Interviewer: This site on a glutaredoxin domain-containing protein from Lachnospiraceae mixes greasy side chains with charges and polar loops. How does a nanobody cover the grease while satisfying the polar groups beside it?

The target is: MNPAKPEVAEVFMNQELKLLTTFHCSKCKQVKKELMDAGISYVECPADEKSGIELVVKYRVMTAPALFIPESEESYRYITDFSEILKYIHENA

The starting nanobody is: QVQLVESGGGLAQAGGSLRLSCAASGRISKNYVIAWFRQPPGKEREFVAAGHDSTPRPYYADSVKGRFTISRDNAKNTVYLQMNSLKPEDTAVYYCAAIMIDEEDDFVIRIYWGQGTQVTVSS

Predicted starting complex, target first:
């Protein structure tokens, strides 16, 4: 009787890397450059904007830069150690 | 080391208005933002609005954009949330939070929460 509406495929949220940043953060600038040079897609999440505030509150991350790596549909693991962030980038370049 | 006190909550009718205050005291760094969150009954705490001490562009959750306005009185160290066109779904405990960046310690981020103020909107 009613034509079935095409079901919207279950939209998995775009599971990109997220980078928590702050203003005046030289390490954040270095991580952004390394990500760009490696051709790795990411979403910048400044700690003074909605996206960064949500990460800080949800994960209780207390430092920037912090790299958030998708783990499941709505879950991230994160790296807050600067050298470990750079190591991750280089290993995934 | 930072204390936040919310006030201004209470009962409102749908379509009405309330103004919440968040008074901050104690040691405040140069790099901080004041944000409002809310926890509706039976739900998780959700973002409402944020303003930055050095930026003119506050941010709002889609559900409140156009109805709520965040503002600041630096002389009183107070941030306000003006809530207009209230709806029953705005019923929640409203929290202010200070998110501060400690530049001395490799940009450590610290969060200080207020006690919360109840807002109830009847239909």

Designer: We can judge each round of substitutions against the current lead, the best design so far. Every structure and outcome here is a computed view of the interface, not a laboratory measurement. Numbering runs sequentially along each chain, without an antibody scheme.

Interviewer: In the binder's CDR3 loop, I99 touches target I53. What does I99->L do to engagement?

Designer: Probably nothing, by prediction, so I99 stays. Leucine keeps target I53 and adds V56, suggesting either isomer suits this hydrophobic patch.

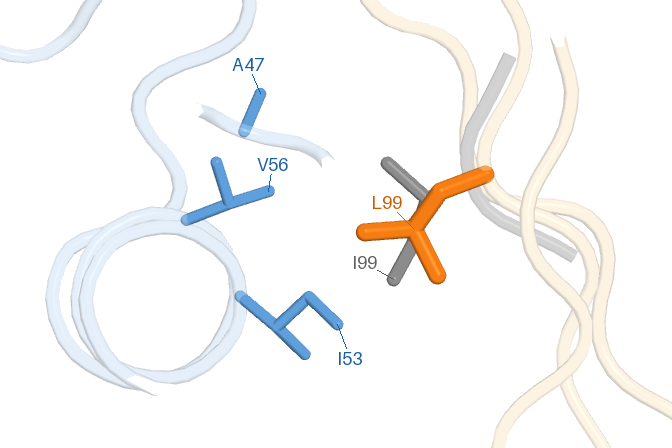
I99->L near target A47, I53 and V56, with the old side chain gray, the new one orange and target residues blue. These views use one predicted model apiece and draw its polar contacts as dashes; the description keeps to bonds found in a majority of the models.

Interviewer: CDR3's I111 rests against target V56 and V57. Is I111->M at least as good as the current lead?

Designer: It is predicted to match it, so I111 stays. Methionine keeps target V57 and trades V56 for M62, plausibly an even exchange.

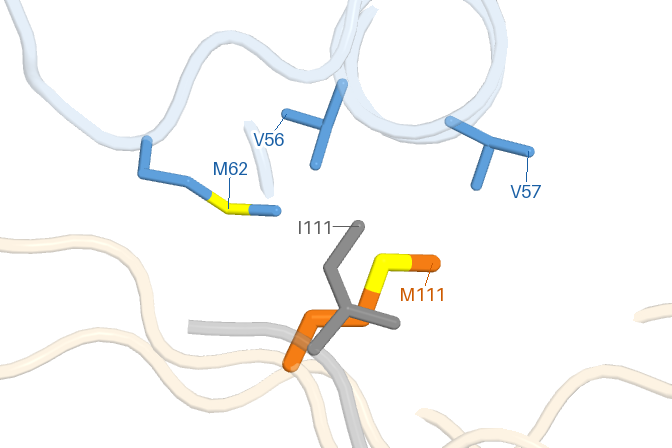
I111->M beside target V56, V57 and M62.

Interviewer: In CDR1, V33 contacts target D48 and I53. If we make V33->S, do we lose affinity?

Designer: No, predicted affinity holds, and the lead is unchanged. Serine hydrogen-bonds to the backbone of target D48, which may offset the lost packing.

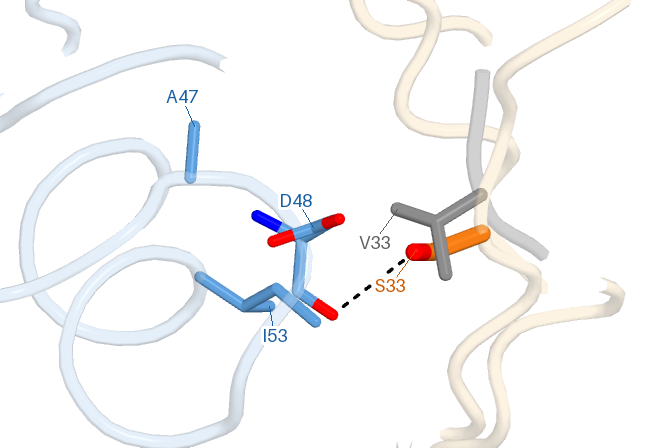
V33->S beside target A47, D48 and I53.

Interviewer: CDR2's Y59 hydrogen-bonds to target E49 and touches K50. In CDR3, D106 grazes target T63, and I111 meets target V56 and V57. Is Y59->Q + D106->K + I111->W stronger, weaker or unchanged?

Designer: Weaker, as modelled, and it is dropped. The binder cannot be placed reliably, so contacts cannot identify a culprit.

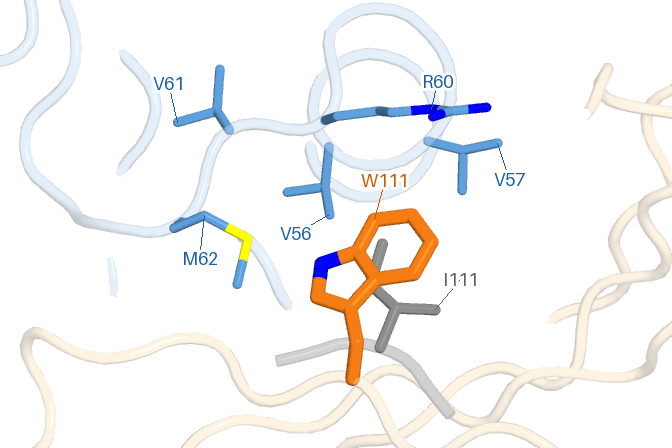
I111->W among target V56, V57, R60, V61 and M62.

Interviewer: D106 only brushes target T63, and its CDR3 neighbour V108 skims target M62 and T63. True or false: D106->S + V108->T boosts affinity.

Designer: True, predicted affinity rises, and both carry forward. S106 gains a hydrogen bond with target T22 involving backbone, while T108 still hardly reaches target M62. The loop may settle better, though neither substitution is isolated.

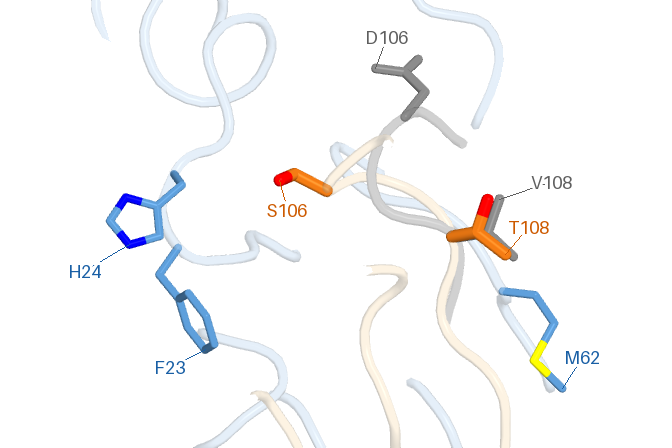
D106->S + V108->T near target F23, H24 and M62, with the old binder laid onto the new pose.

Interviewer: CDR2's S54 has no consistent target contact. How would you sum up S54->R?

Designer: Improvement, by prediction, and it joins the lead. Arginine lies against target F23, so its length and flat charged tip probably help cover that ring.

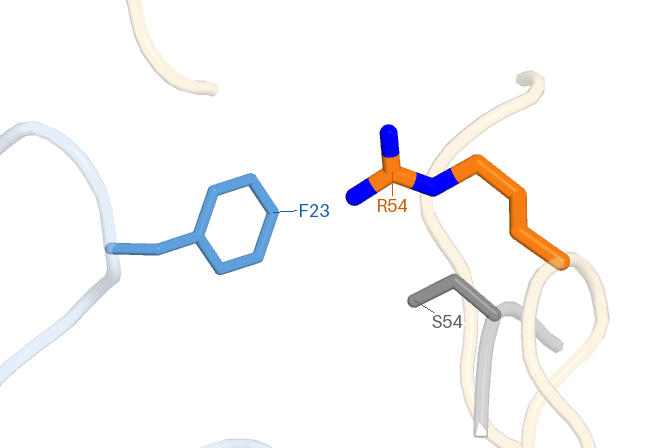
S54->R beside target F23.

Interviewer: CDR1's N31 touches target F23, and binder T108 grazes target M62. What do you expect from N31->Q + T108->I?

Designer: Weaker predicted engagement, so neither is kept. Both residues retain their partners, and the contacts don't explain the decline.

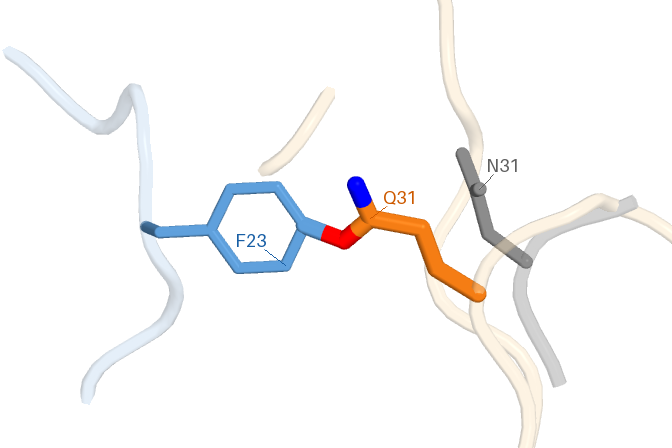
N31->Q beside target F23.

Interviewer: CDR3's I101 sits against target T22 and F23. Does I101->F clear the bar set by the current lead?

Designer: No, it is predicted to fall short and is set aside. Phenylalanine keeps those partners and adds target A47 and D48. Extra contact need not mean better fit, and the ring may be crowded in this setting.

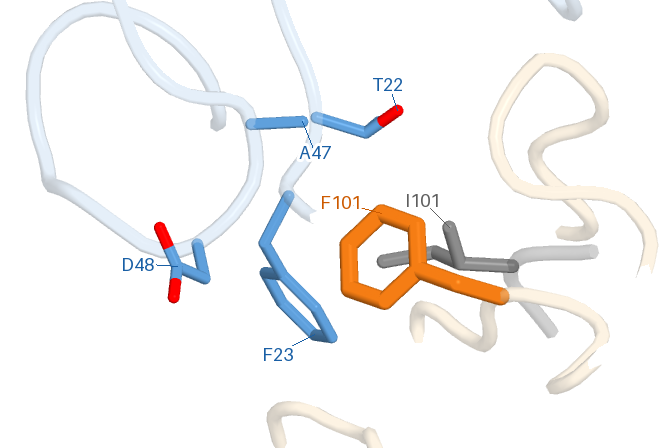
I101->F among target T22, F23, A47 and D48.

Interviewer: Binder N31 meets target F23, binder Y59 meets target E49 and K50, and CDR3's F107 covers target C25. Does N31->D + Y59->I + F107->D cost affinity?

Designer: Yes, computed affinity falls, and the lead stands. D31 leaves target F23, while I59 keeps its partners. D107 forms a salt bridge with target K27 and backbone-mediated hydrogen bonds with T63 and A64. Stripping water from new charges may outweigh those gains, but the three effects cannot be separated.

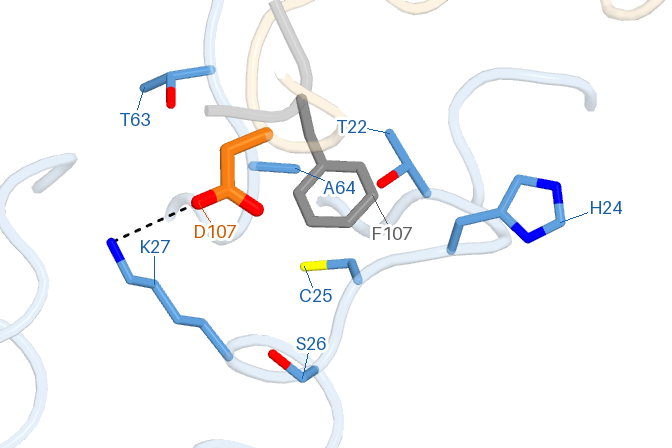
F107->D near target C25, K27, T63 and A64.

Interviewer: CDR2's H52 touches target D48 and hydrogen-bonds to its backbone. Binder I101 contacts target T22 and F23, and binder F107 contacts target C25. Is H52->S + I101->F + F107->T stronger, weaker or unchanged?

Designer: A stronger binder is predicted, and all three carry forward. S52 nearly lets go of target D48, while F101 spans target T22, F23, A47 and D48. T107 makes backbone-mediated hydrogen bonds with target T63 and A64. Since I101->F loses alone, context matters: perhaps the small serine makes room for the ring, or threonine reseats the loop.

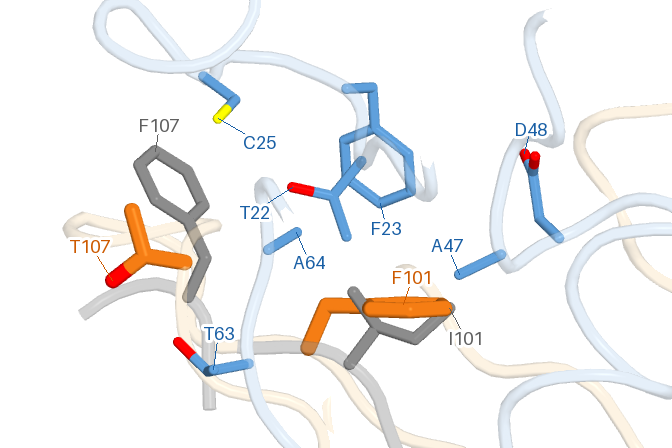
F107->T + I101->F among target T22, F23, C25, A47, D48, T63 and A64.

Interviewer: Binder N31 leans on target F23, and CDR3's E104 has no regular partner. True or false: N31->Y + E104->G raises affinity.

Designer: True, modelled affinity goes up, making this the current lead. Y31 touches target F23 and D48 and hydrogen-bonds to D48. G104 only skims target H24, C25 and S26, but binder D105 now pairs its backbone with that of target S26 and K27, as binder S106 loses its hydrogen bonds. Glycine may let the loop rearrange, though either substitution could supply the gain.

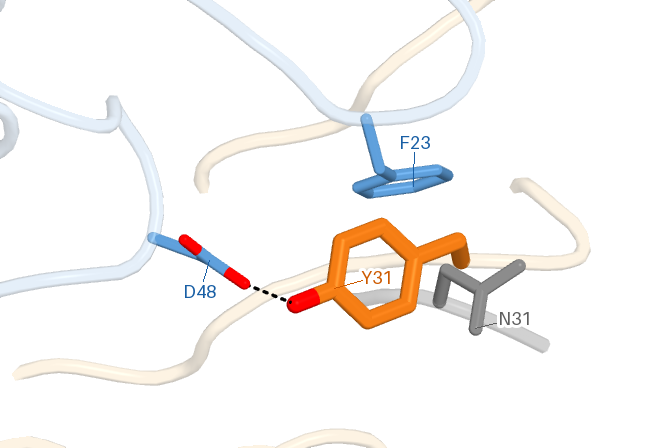
N31->Y beside target F23 and D48.

Interviewer: Besides that backbone pairing, D105 makes further hydrogen bonds to target S26. Also in CDR3, I109 contacts target V56, M62 and T63 and pairs with M62's backbone. What is your short verdict on D105->Y + I109->V?

Designer: A steep predicted decline, so both are discarded. Y105 loses target S26 and K27 and merely brushes H24. V109 retains only target M62, backbone bond included. Two anchors seem to weaken together, and their shares are unknown.

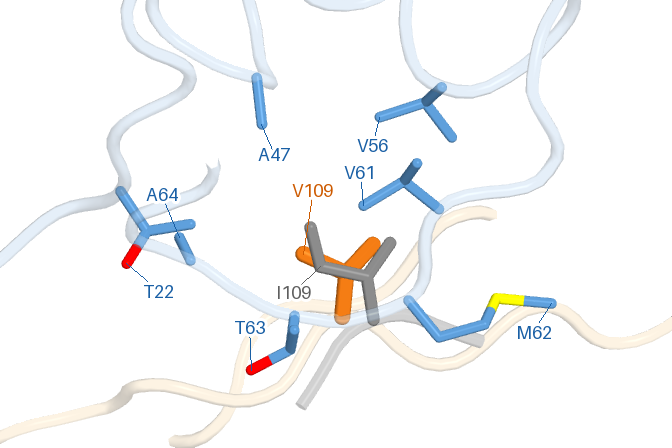
I109->V near target V56, M62 and T63.

Interviewer: With binder D105 bonded to target S26 and K27, what does D105->E do to engagement?

Designer: It is predicted to strengthen it, and E105 is kept. The backbone pairing survives, and the extra methylene apparently gives the reach for a new salt bridge with target K27. Binder E103 also gains hydrogen bonds to target T22 and the backbone of H24.

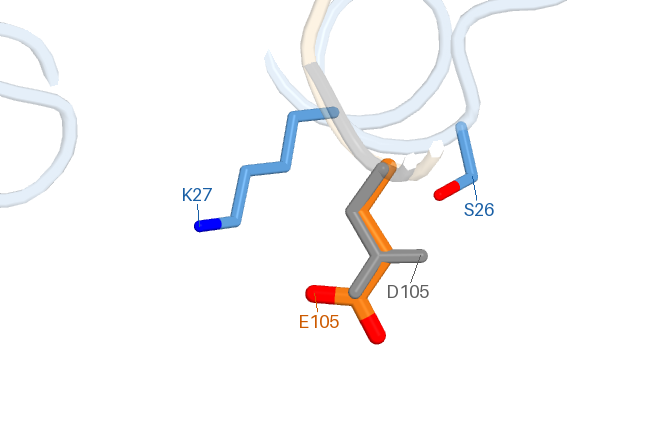
D105->E beside target S26 and K27.

Interviewer: Binder G104 lightly touches target H24, C25 and S26. Does G104->V at least equal the current lead?

Designer: No, it falls short in the prediction, so glycine stays. Valine only grazes target H24, and binder E103 loses its hydrogen bonds. A branched residue probably resists the bend that glycine allows.

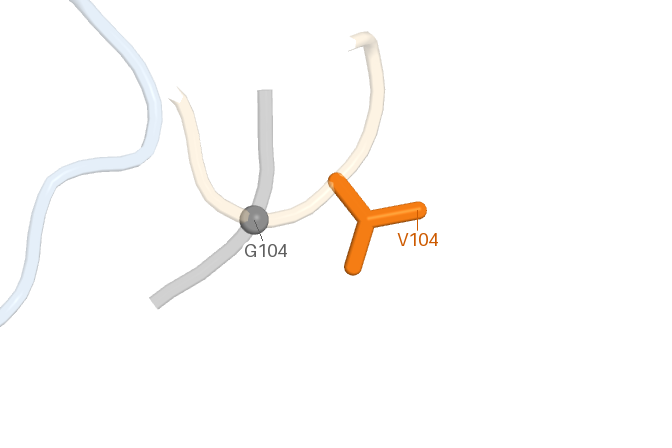
G104->V with the old binder laid onto the new pose and no target residue close enough to draw.

Interviewer: Binder T107 touches and hydrogen-bonds to target T22, alongside its backbone-mediated bonds with T63 and A64. Do we lose affinity with T107->D?

Designer: Yes, predicted affinity falls sharply, and threonine stays. Aspartate keeps only the backbone bond with target A64, and binder E103 loses target T22 and H24. The salt bridge seen with the earlier D107 is absent. A carboxylate likely makes a poor replacement for threonine's hydroxyl and methyl here.

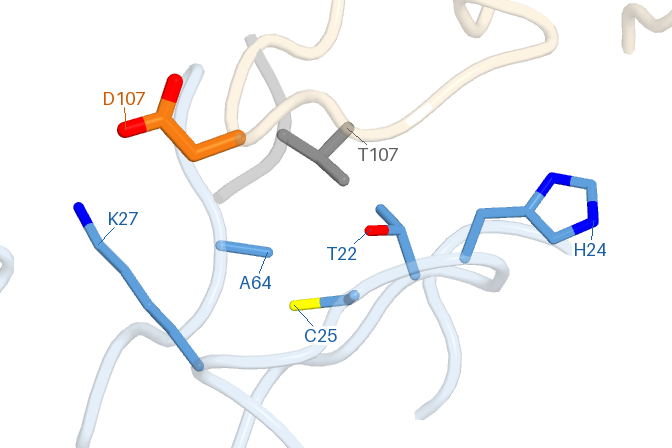
T107->D among target T22, H24, C25, K27 and A64.

Interviewer: Binder Y31 rests on target D48 and hydrogen-bonds to it. Is Y31->H stronger, weaker or unchanged?

Designer: About unchanged, by prediction, so tyrosine stays. Histidine makes the same contacts, suggesting either polar ring serves.

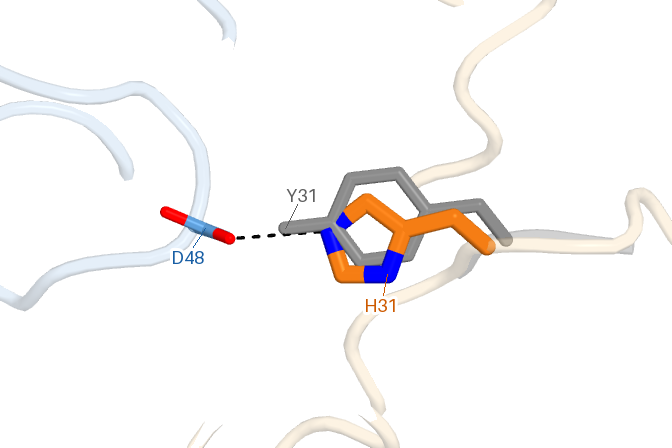
Y31->H beside target D48.

Interviewer: Which design comes out best overall?

Designer: The one carrying N31->Y + H52->S + S54->R + I101->F + E104->G + D105->E + D106->S + F107->T + V108->T. It is predicted to bind far better than the start, with a confidently modelled interface.

Its sequence is: QVQLVESGGGLAQAGGSLRLSCAASGRISKYYVIAWFRQPPGKEREFVAAGSDRTPRPYYADSVKGRFTISRDNAKNTVYLQMNSLKPEDTAVYYCAAIMFDEGESTTIRIYWGQGTQVTVSS

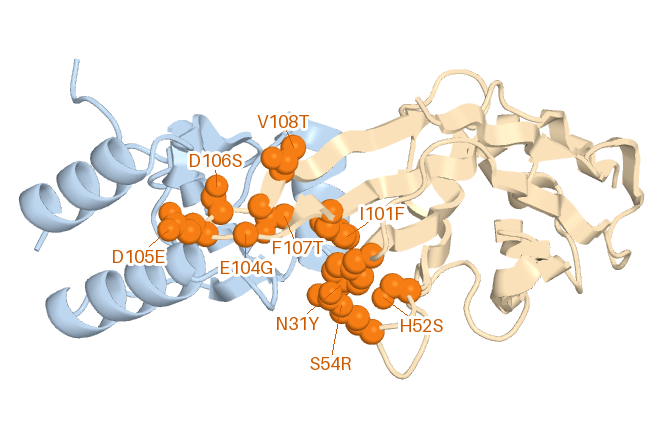
The whole final complex, with the target pale blue, the binder pale orange and side chains that differ from the start as orange spheres.

Interviewer: So what does this target want from a binder?

Designer: The predictions favor hydrophobic cover for target I53, V56, V57 and M62, supplied by binder V33, I99, I109 and I111 and framework residues F37, F47 and W113. Leucine at 99, methionine at 111 and serine at 33 are tolerated without gain.

Around that core, they favor a hydrogen-bonding ring at binder 31 facing target D48, with binder Y59 retained against target E49 and K50. Arginine is preferred to serine at binder 54, although its contact with target F23 is not among the final ones. Phenylalanine at 101 succeeds only in company, here with S52 and T107.

Along the target's polar edge, they favor a CDR3 that pairs backbone with backbone. That means flexible G104, E105 reaching target K27, and neutral T107 joining E103 at target T22. They argue against valine at 104, aspartate at 107, and a bulky ring at 105 combined with a shorter side chain at 109.